# Side-chain swaps in a nanobody against a Microbacterium hydrolase-fold protein

## The sequences and the site

The target, an alpha/beta hydrolase fold-5 domain-containing protein from Microbacterium (possibly a single domain of it): MRACQLSSDADGLVLFASYCASDISGSRLPVLSISGSEDGLSTPQKVADARGMLPADAVLVEIPGASHASFGAYGPQAGDGVASIPDTDVDAVVTARVGELATTLH

The starting binder, a 117-residue nanobody: QVQLVESGGGLVQPGGSLRLSCAASRSVSSFYYVGWYRQAPGKERESVASHLRSGSTYYADSVKGRFTISRDNAKNTVYLQMNSLKPEDTAVYYCTTDAPYGRQNSWGQGTQVTVSS

A model of the two together, with the target as the first chain:
């Protein structure tokens, strides 16, 4: 869970395996949320429950088979799900989608 | 703006087989992934199988060895072959994709699979 307080200088927000605790639905900044179907910490339900905290035009992607650990280098955590997709495939989707966001920041 | 239409669901006895189809309105080879999710009454939706653009396939532990995802690029169709079906597989099955520049995953309307004697 993130507080999601935006600075006035931010060009956009990318959320990996996380969700906002604060309401930024009025923000005009681009938001990309990438999460995992097997995330036991930032579960699909928690991400869905927090969707209203994001601008209506936020881009939300849930990667099938990814766990919370799939988005970080810190290894398995207690309470997390078990990934059914290798980290390299998660990284490929993340890299592609972040690249798309970057091309739209003008 | 990807349209997905699932078919092939139905009632089947335990141990039986079904083949689900998902017809896409755009080339399936361009999607970052295509996948099958399922949702049983009163339960959260869960990932069942996925087919990455790289060609890799991945399965939930509960279906490994019984379910096979595949695609037919010429027909723009993704399949889920479901063998050795169990009552626990009873759910609405949804096809989903992540397409380049998509605002969110695209989802079909779902097809019901019921495994019961």
């Amino acid at each position: 869970m993130r507080a999601c307080q935006l600075s006035s200088d931010a060009d956009g927000l990318v959320l990996f395996a996380s969700y906002c605790a604060s309401d930024i639905s009025g923000s005009r900044l681009p938001v990309l949320s990438i999460s995992g179907s097997e995330d036991g910490l930032s579960t699909p339900q928690k991400v869905a429950d927090a969707r209203g905290m994001l601008p209506a035009d936020a881009v939300l992607v849930e990667i099938p088979g990814a766990s919370h650990a799939s988005f970080g280098a810190y290894g398995p955590q207690a309470g997390d799900g078990v990934a059914s997709i290798p980290d390299t495939d998660v990284d490929a989707v993340v890299t592609a989608r972040v690249g798309e966001l970057a091309t739209t920041l003008h | 703006q990807v349209q997905l239409v699932e078919s092939g669901g139905g009632l089947v006895q335990p141990g039986g087989s079904l083949r689900l189809s998902c017809a896409a309105s755009r080339s399936v080879s361009s999607f970052y992934y295509v996948g099958w999710y399922r949702q049983a009454p009163g339960k959260e939706r869960e990932s069942v199988a996925s087919h990455l653009r790289s060609g890799s396939t991945y399965y939930a532990d509960s279906v490994k060895g019984r379910f096979t995802i595949s695609r037919d690029n010429a027909k723009n169709t993704v399949y889920l072959q479901m063998n050795s079906l169990k009552p626990e597989d009873t759910a609405v099955y949804y096809c989903t994709t992540d397409a380049p520049y998509g605002r969110q995953n695209s989802w079909g309307q779902g097809t019901q699979v019921t495994v019961s004697s």

Numbering is sequential along each chain and follows no antibody scheme. The target site spans a strand from Val59 to Ile63, loops carrying Pro64 and Ser84 to Pro86, and a helical surface bearing Asp89, Arg97 and Glu100. The binder's CDR1 meets the helix and strand, CDR2 covers the loops and Asp89, and CDR3 reaches from the helix to the strand.

All structures here, and the effect of every swap, are inferred from computer predictions rather than measured. Each candidate is compared with the reference, the best design up to that point.

## p.Tyr101His

With p.Tyr101His in CDR3, predicted binding is about the same. Histidine, like tyrosine, rests against the target's Glu100 and hydrogen-bonds to it through the backbone. Binder Ala99 adds a backbone hydrogen bond to target Arg97, without evident benefit. The starting design remains the reference.

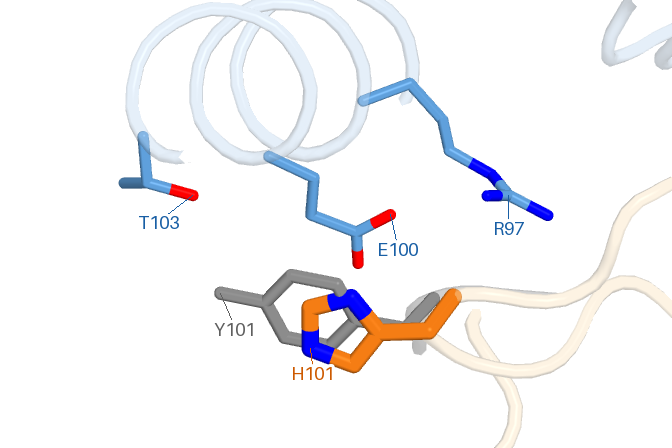
The p.Tyr101His swap near target Arg97, Glu100 and Thr103, with the old side chain gray, the new one orange and target residues blue. These views use one predicted model apiece and draw its polar contacts as dashes; some don't hold up in repeat predictions, and the text doesn't count them.

## p.Tyr58Trp

In CDR2, p.Tyr58Trp is computed to be neutral and is not kept. Tyrosine lies along target Ser84 to Pro86 and hydrogen-bonds to Asp89. The larger tryptophan gives up Pro86 and Asp89, reaches Glu38, Pro64 and Gly65, and hydrogen-bonds to Ser84. Binder Ser54 and Ser56 take over bonding to Asp89, so gains and losses may cancel.

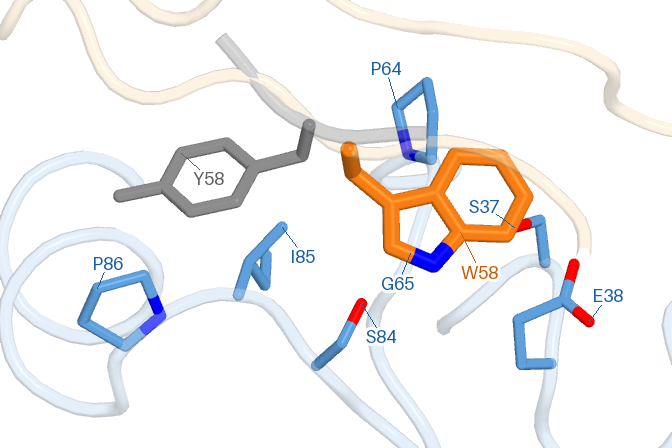
The p.Tyr58Trp swap with target Glu38, Pro64, Gly65 and Ser84 to Pro86.

## p.Gly102Ser

The candidate with p.Gly102Ser in CDR3 is expected to be a stronger binder. Glycine hydrogen-bonds to target Arg97 through its backbone alone. Serine keeps that bond and adds one from its hydroxyl, a natural partner for arginine, which probably explains the gain. This candidate becomes the reference.

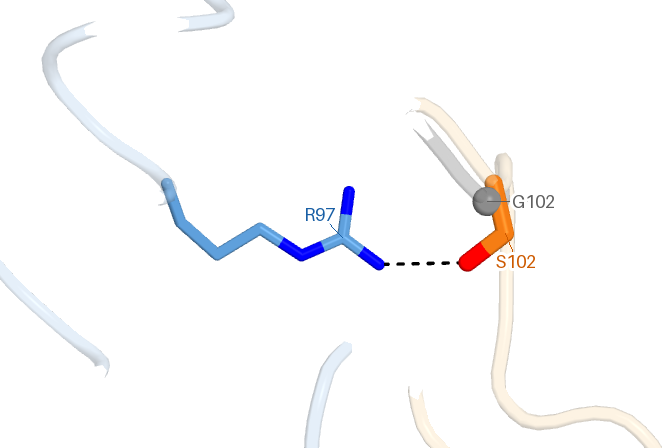
The p.Gly102Ser swap beside target Arg97.

## p.Tyr101Gln

Computed binding holds level with p.Tyr101Gln, and the reference stands. Glutamine preserves both the backbone hydrogen bond and the packing at target Glu100, suggesting that neither needs an aromatic ring.

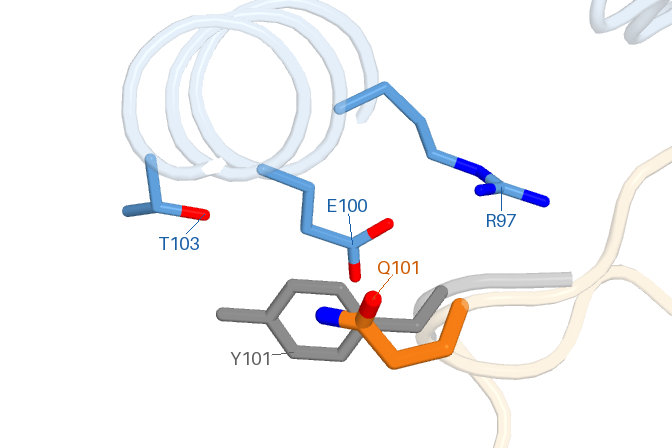
The p.Tyr101Gln swap near target Arg97, Glu100 and Thr103.

## p.Pro100Lys

The CDR3 swap p.Pro100Lys is computed to be unfavorable and is dropped. Proline only grazes target Glu100, whereas lysine forms a salt bridge with it. However, binder Tyr101 loses its hold on that glutamate, and binder Asp98 leaves target Val61. Proline's rigid ring may shape the loop in a way that is worth more than the new charge pair.

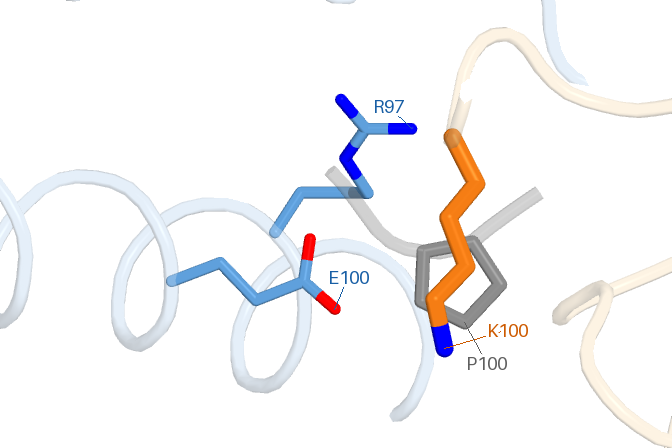
The p.Pro100Lys swap with target Arg97 and Glu100.

## p.Tyr101Gly

Removing the side chain through p.Tyr101Gly has no clear effect on predicted binding. The packing against target Glu100 disappears while the backbone hydrogen bond survives, so the main chain appears to do the useful work. The reference keeps tyrosine.

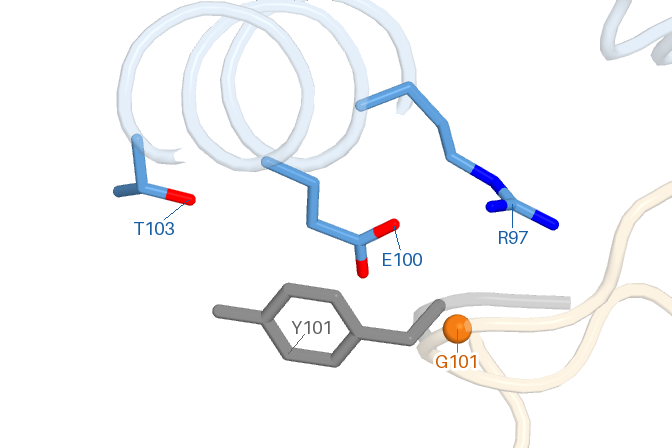
The p.Tyr101Gly swap near target Arg97, Glu100 and Thr103.

## p.Ala99Ser

The candidate carrying p.Ala99Ser in CDR3 is expected to bind about as well as the reference, which stays. Alanine's backbone hydrogen bond to target Arg97 fades to a glancing contact, and binder Tyr101 loses its bond to target Glu100. CDR1 also sheds some packing. A new backbone bond from binder Arg103 to target Arg97 may help compensate.

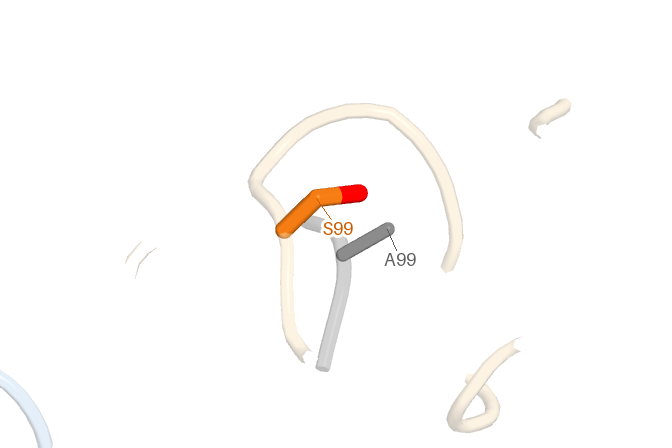
The p.Ala99Ser swap, with no target residue close enough to be drawn.

## p.Tyr33Trp

In CDR1, p.Tyr33Trp is computed to be favorable, giving a new reference. Tyrosine hydrogen-bonds to the backbone of target Glu62 and touches Ile63 and Pro64. Tryptophan retains only Pro64, while binder Asn105 settles against target Val61. A broad indole may cover the proline ring better, though the contacts alone do not explain the gain.

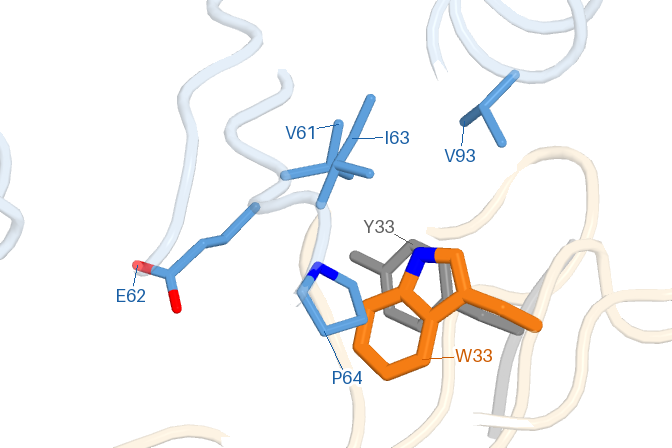
The p.Tyr33Trp swap with target Val61 to Pro64 and Val93.

## p.Arg103Lys

Predicted binding is essentially unchanged by p.Arg103Lys in CDR3, so arginine stays. Lysine loses the contact with target Asp57 but keeps the backbone-to-backbone hydrogen bond with Leu60. That pairing with the target's strand seems to matter more than which basic side chain is present.

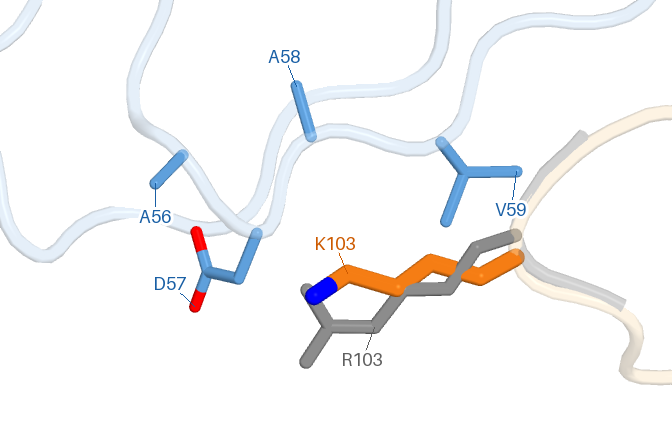
The p.Arg103Lys swap beside target Ala56 to Val59.

## p.Ser54Tyr

The CDR2 swap p.Ser54Tyr is computed to be neither favorable nor unfavorable and is set aside. Serine brushes target Asp89, whereas tyrosine extends to Ala92. Meanwhile binder Leu52 loses contact with Asp89, so the added bulk appears to trade one patch for another.

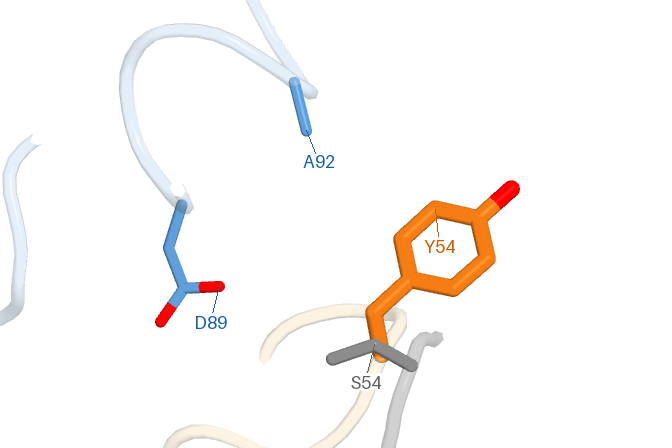
The p.Ser54Tyr swap with target Asp89 and Ala92.

## p.Gln104Ile

A weaker binder is expected from p.Gln104Ile in CDR3, and the reference is retained. Glutamine skims target Leu60 and Val61, and isoleucine skims only Leu60. The larger change is next door, where binder Asn105 loses both Val61 and its hydrogen bond to the target's Glu62 backbone. Binder Arg103 newly touches target Val59, but the branched side chain probably disturbs how the loop follows the strand.

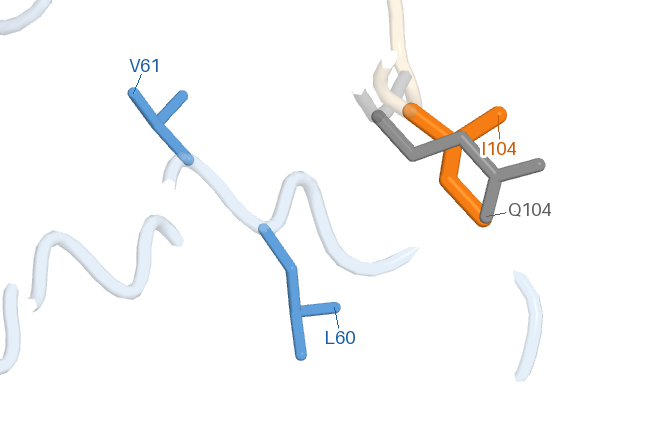
The p.Gln104Ile swap beside target Leu60 and Val61.

## p.Tyr58Ile

With p.Tyr58Ile, the candidate is expected to be a much stronger binder and becomes the reference. Isoleucine gives up tyrosine's contacts with target Pro86 and Asp89, including the hydrogen bond. It keeps Ser84 and Ile85 and adds Pro64. A compact, nonpolar side chain plausibly fits between these two target loops better than a ring does.

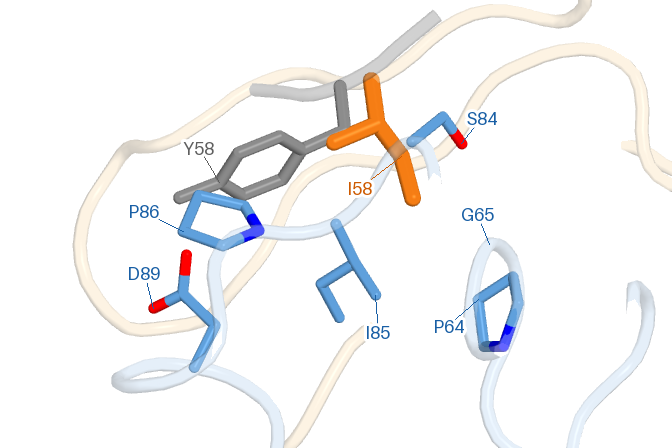
The p.Tyr58Ile swap with target Pro64, Gly65, Ser84 to Pro86 and Asp89.

## p.Tyr101His in the current reference

In this background, p.Tyr101His again leaves computed binding about where it was. Histidine reproduces tyrosine's backbone bond and packing at target Glu100, so the intervening swaps seem not to alter its role. It is not carried forward.

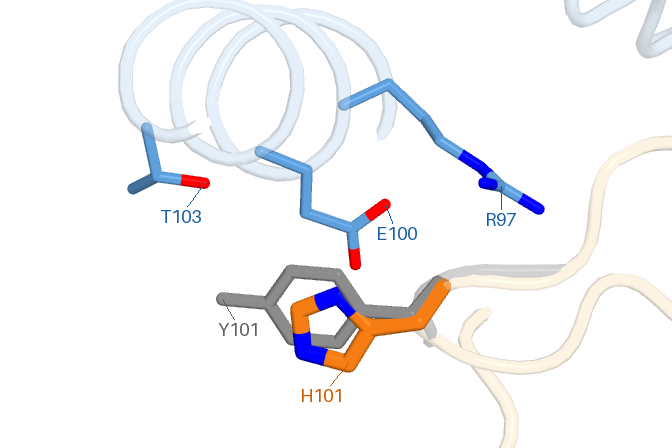
The p.Tyr101His swap near target Arg97, Glu100 and Thr103.

## p.Ile58Phe

Introducing p.Ile58Phe is computed to be unfavorable, so isoleucine stays. Phenylalanine keeps target Pro64 and Ser84 but loses Ile85, spreading toward Glu38 and Gly65 much as tryptophan does. Binder Trp33 and Glu44 gain contacts with target Glu62 and Gln45, respectively, without making up the difference. Since this ring is also nonpolar, isoleucine's advantage probably lies in its shape.

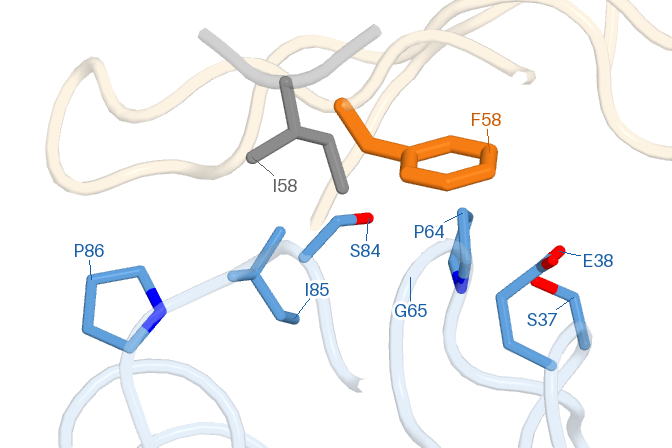
The p.Ile58Phe swap with target Glu38, Pro64, Gly65, Ser84 and Ile85.

## p.Phe31Leu

No real change in binding is expected from p.Phe31Leu in CDR1. Neither side chain makes lasting contact with the target, which fits a position outside the interface. Binder framework residue Tyr37 picks up target Ser37, to no apparent effect. The reference is unchanged.

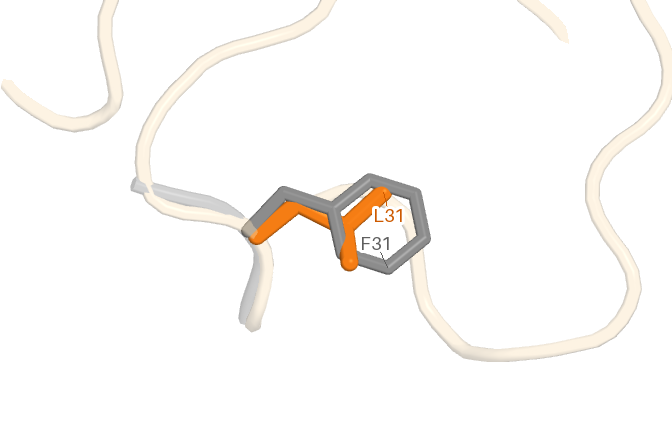
The p.Phe31Leu swap, with no target residue near enough to be drawn.

## p.Tyr101Val

The p.Tyr101Val candidate is expected to be a far weaker binder and is discarded. Valine loses even the backbone bond to target Glu100. Binder Tyr32 also lets go of target Arg97 and Glu100 and now touches Val93. Because glycine is tolerated here, lost side-chain packing is an unlikely cause. Valine branches at its beta carbon, which may hinder the backbone conformation this loop needs.

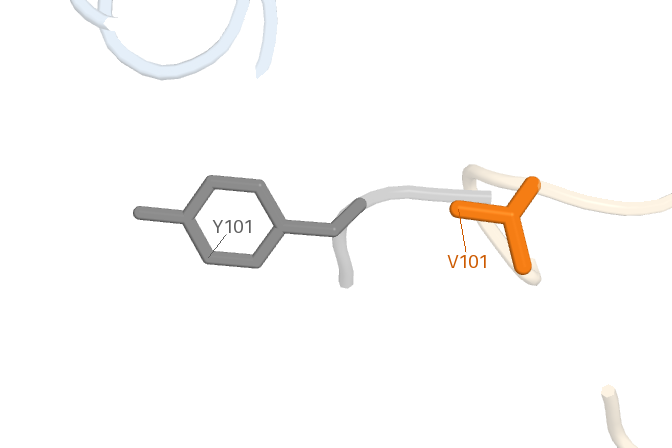
The p.Tyr101Val swap, with the old binder laid onto the new pose and no target residue close enough to be drawn.

## p.Tyr101Asp

For p.Tyr101Asp, the computed outcome is a tie with the reference, which keeps its place. Aspartate brings a negative charge close to target Glu100, yet the backbone hydrogen bond persists. Any repulsion seems small, again suggesting that backbone placement is what counts here.

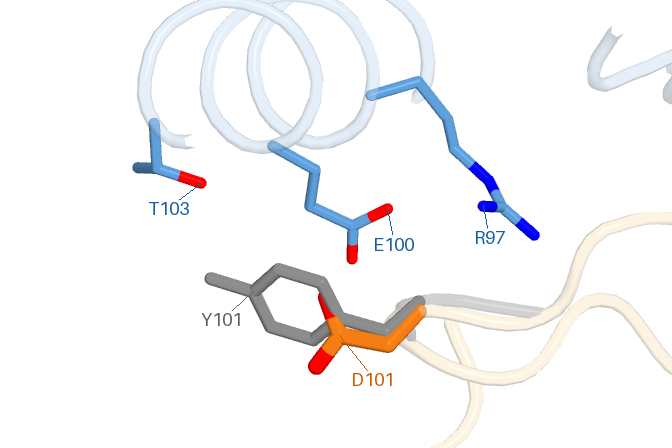
The p.Tyr101Asp swap near target Arg97, Glu100 and Thr103.

## The resulting design

The best design combines p.Gly102Ser, p.Tyr33Trp and p.Tyr58Ile. Its interface is predicted with confidence, and it is expected to be a much stronger binder than the starting nanobody.

Its sequence: QVQLVESGGGLVQPGGSLRLSCAASRSVSSFYWVGWYRQAPGKERESVASHLRSGSTIYADSVKGRFTISRDNAKNTVYLQMNSLKPEDTAVYYCTTDAPYSRQNSWGQGTQVTVSS

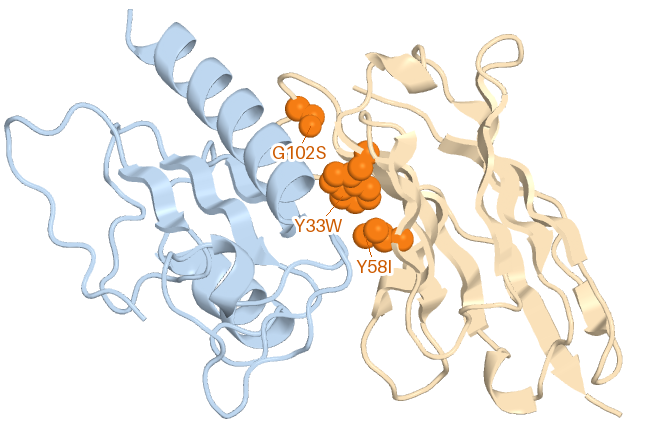
The whole final complex, with the target pale blue, the binder pale orange and the side chains that differ from the start shown as orange spheres.

## What this target wants from a binder

At the target's Pro64 and Ile85, the predictions favor well-fitted nonpolar surface. Binder position 33 does better with tryptophan than tyrosine, while position 58 prefers compact isoleucine to the aromatic rings tried. Binder Leu52 adds packing against Ile85, and binder Ser54 and Ser56 supply hydrogen bonds to target Asp89.

At the target's Arg97 and Glu100, the predictions favor polar partners on a well-placed backbone. Binder Ser102 offers Arg97 a small hydroxyl side chain, alongside a salt bridge from binder Asp98, and binder Tyr32 hydrogen-bonds to Glu100. Binder position 101 accepts varied side chains as long as its backbone still reaches Glu100.

Along the target's strand, the favored design keeps binder Arg103 paired with Leu60, and binder Asn105 and Tyr37 bonded to Glu62. Of these positions, only 103 is varied, and it tolerates lysine.

The predictions argue against swaps that appear to reshape CDR3: lysine for Pro100, valine at 101 and isoleucine at 104. On this surface, they reward close fit and an undisturbed loop more than added bulk or an extra salt bridge.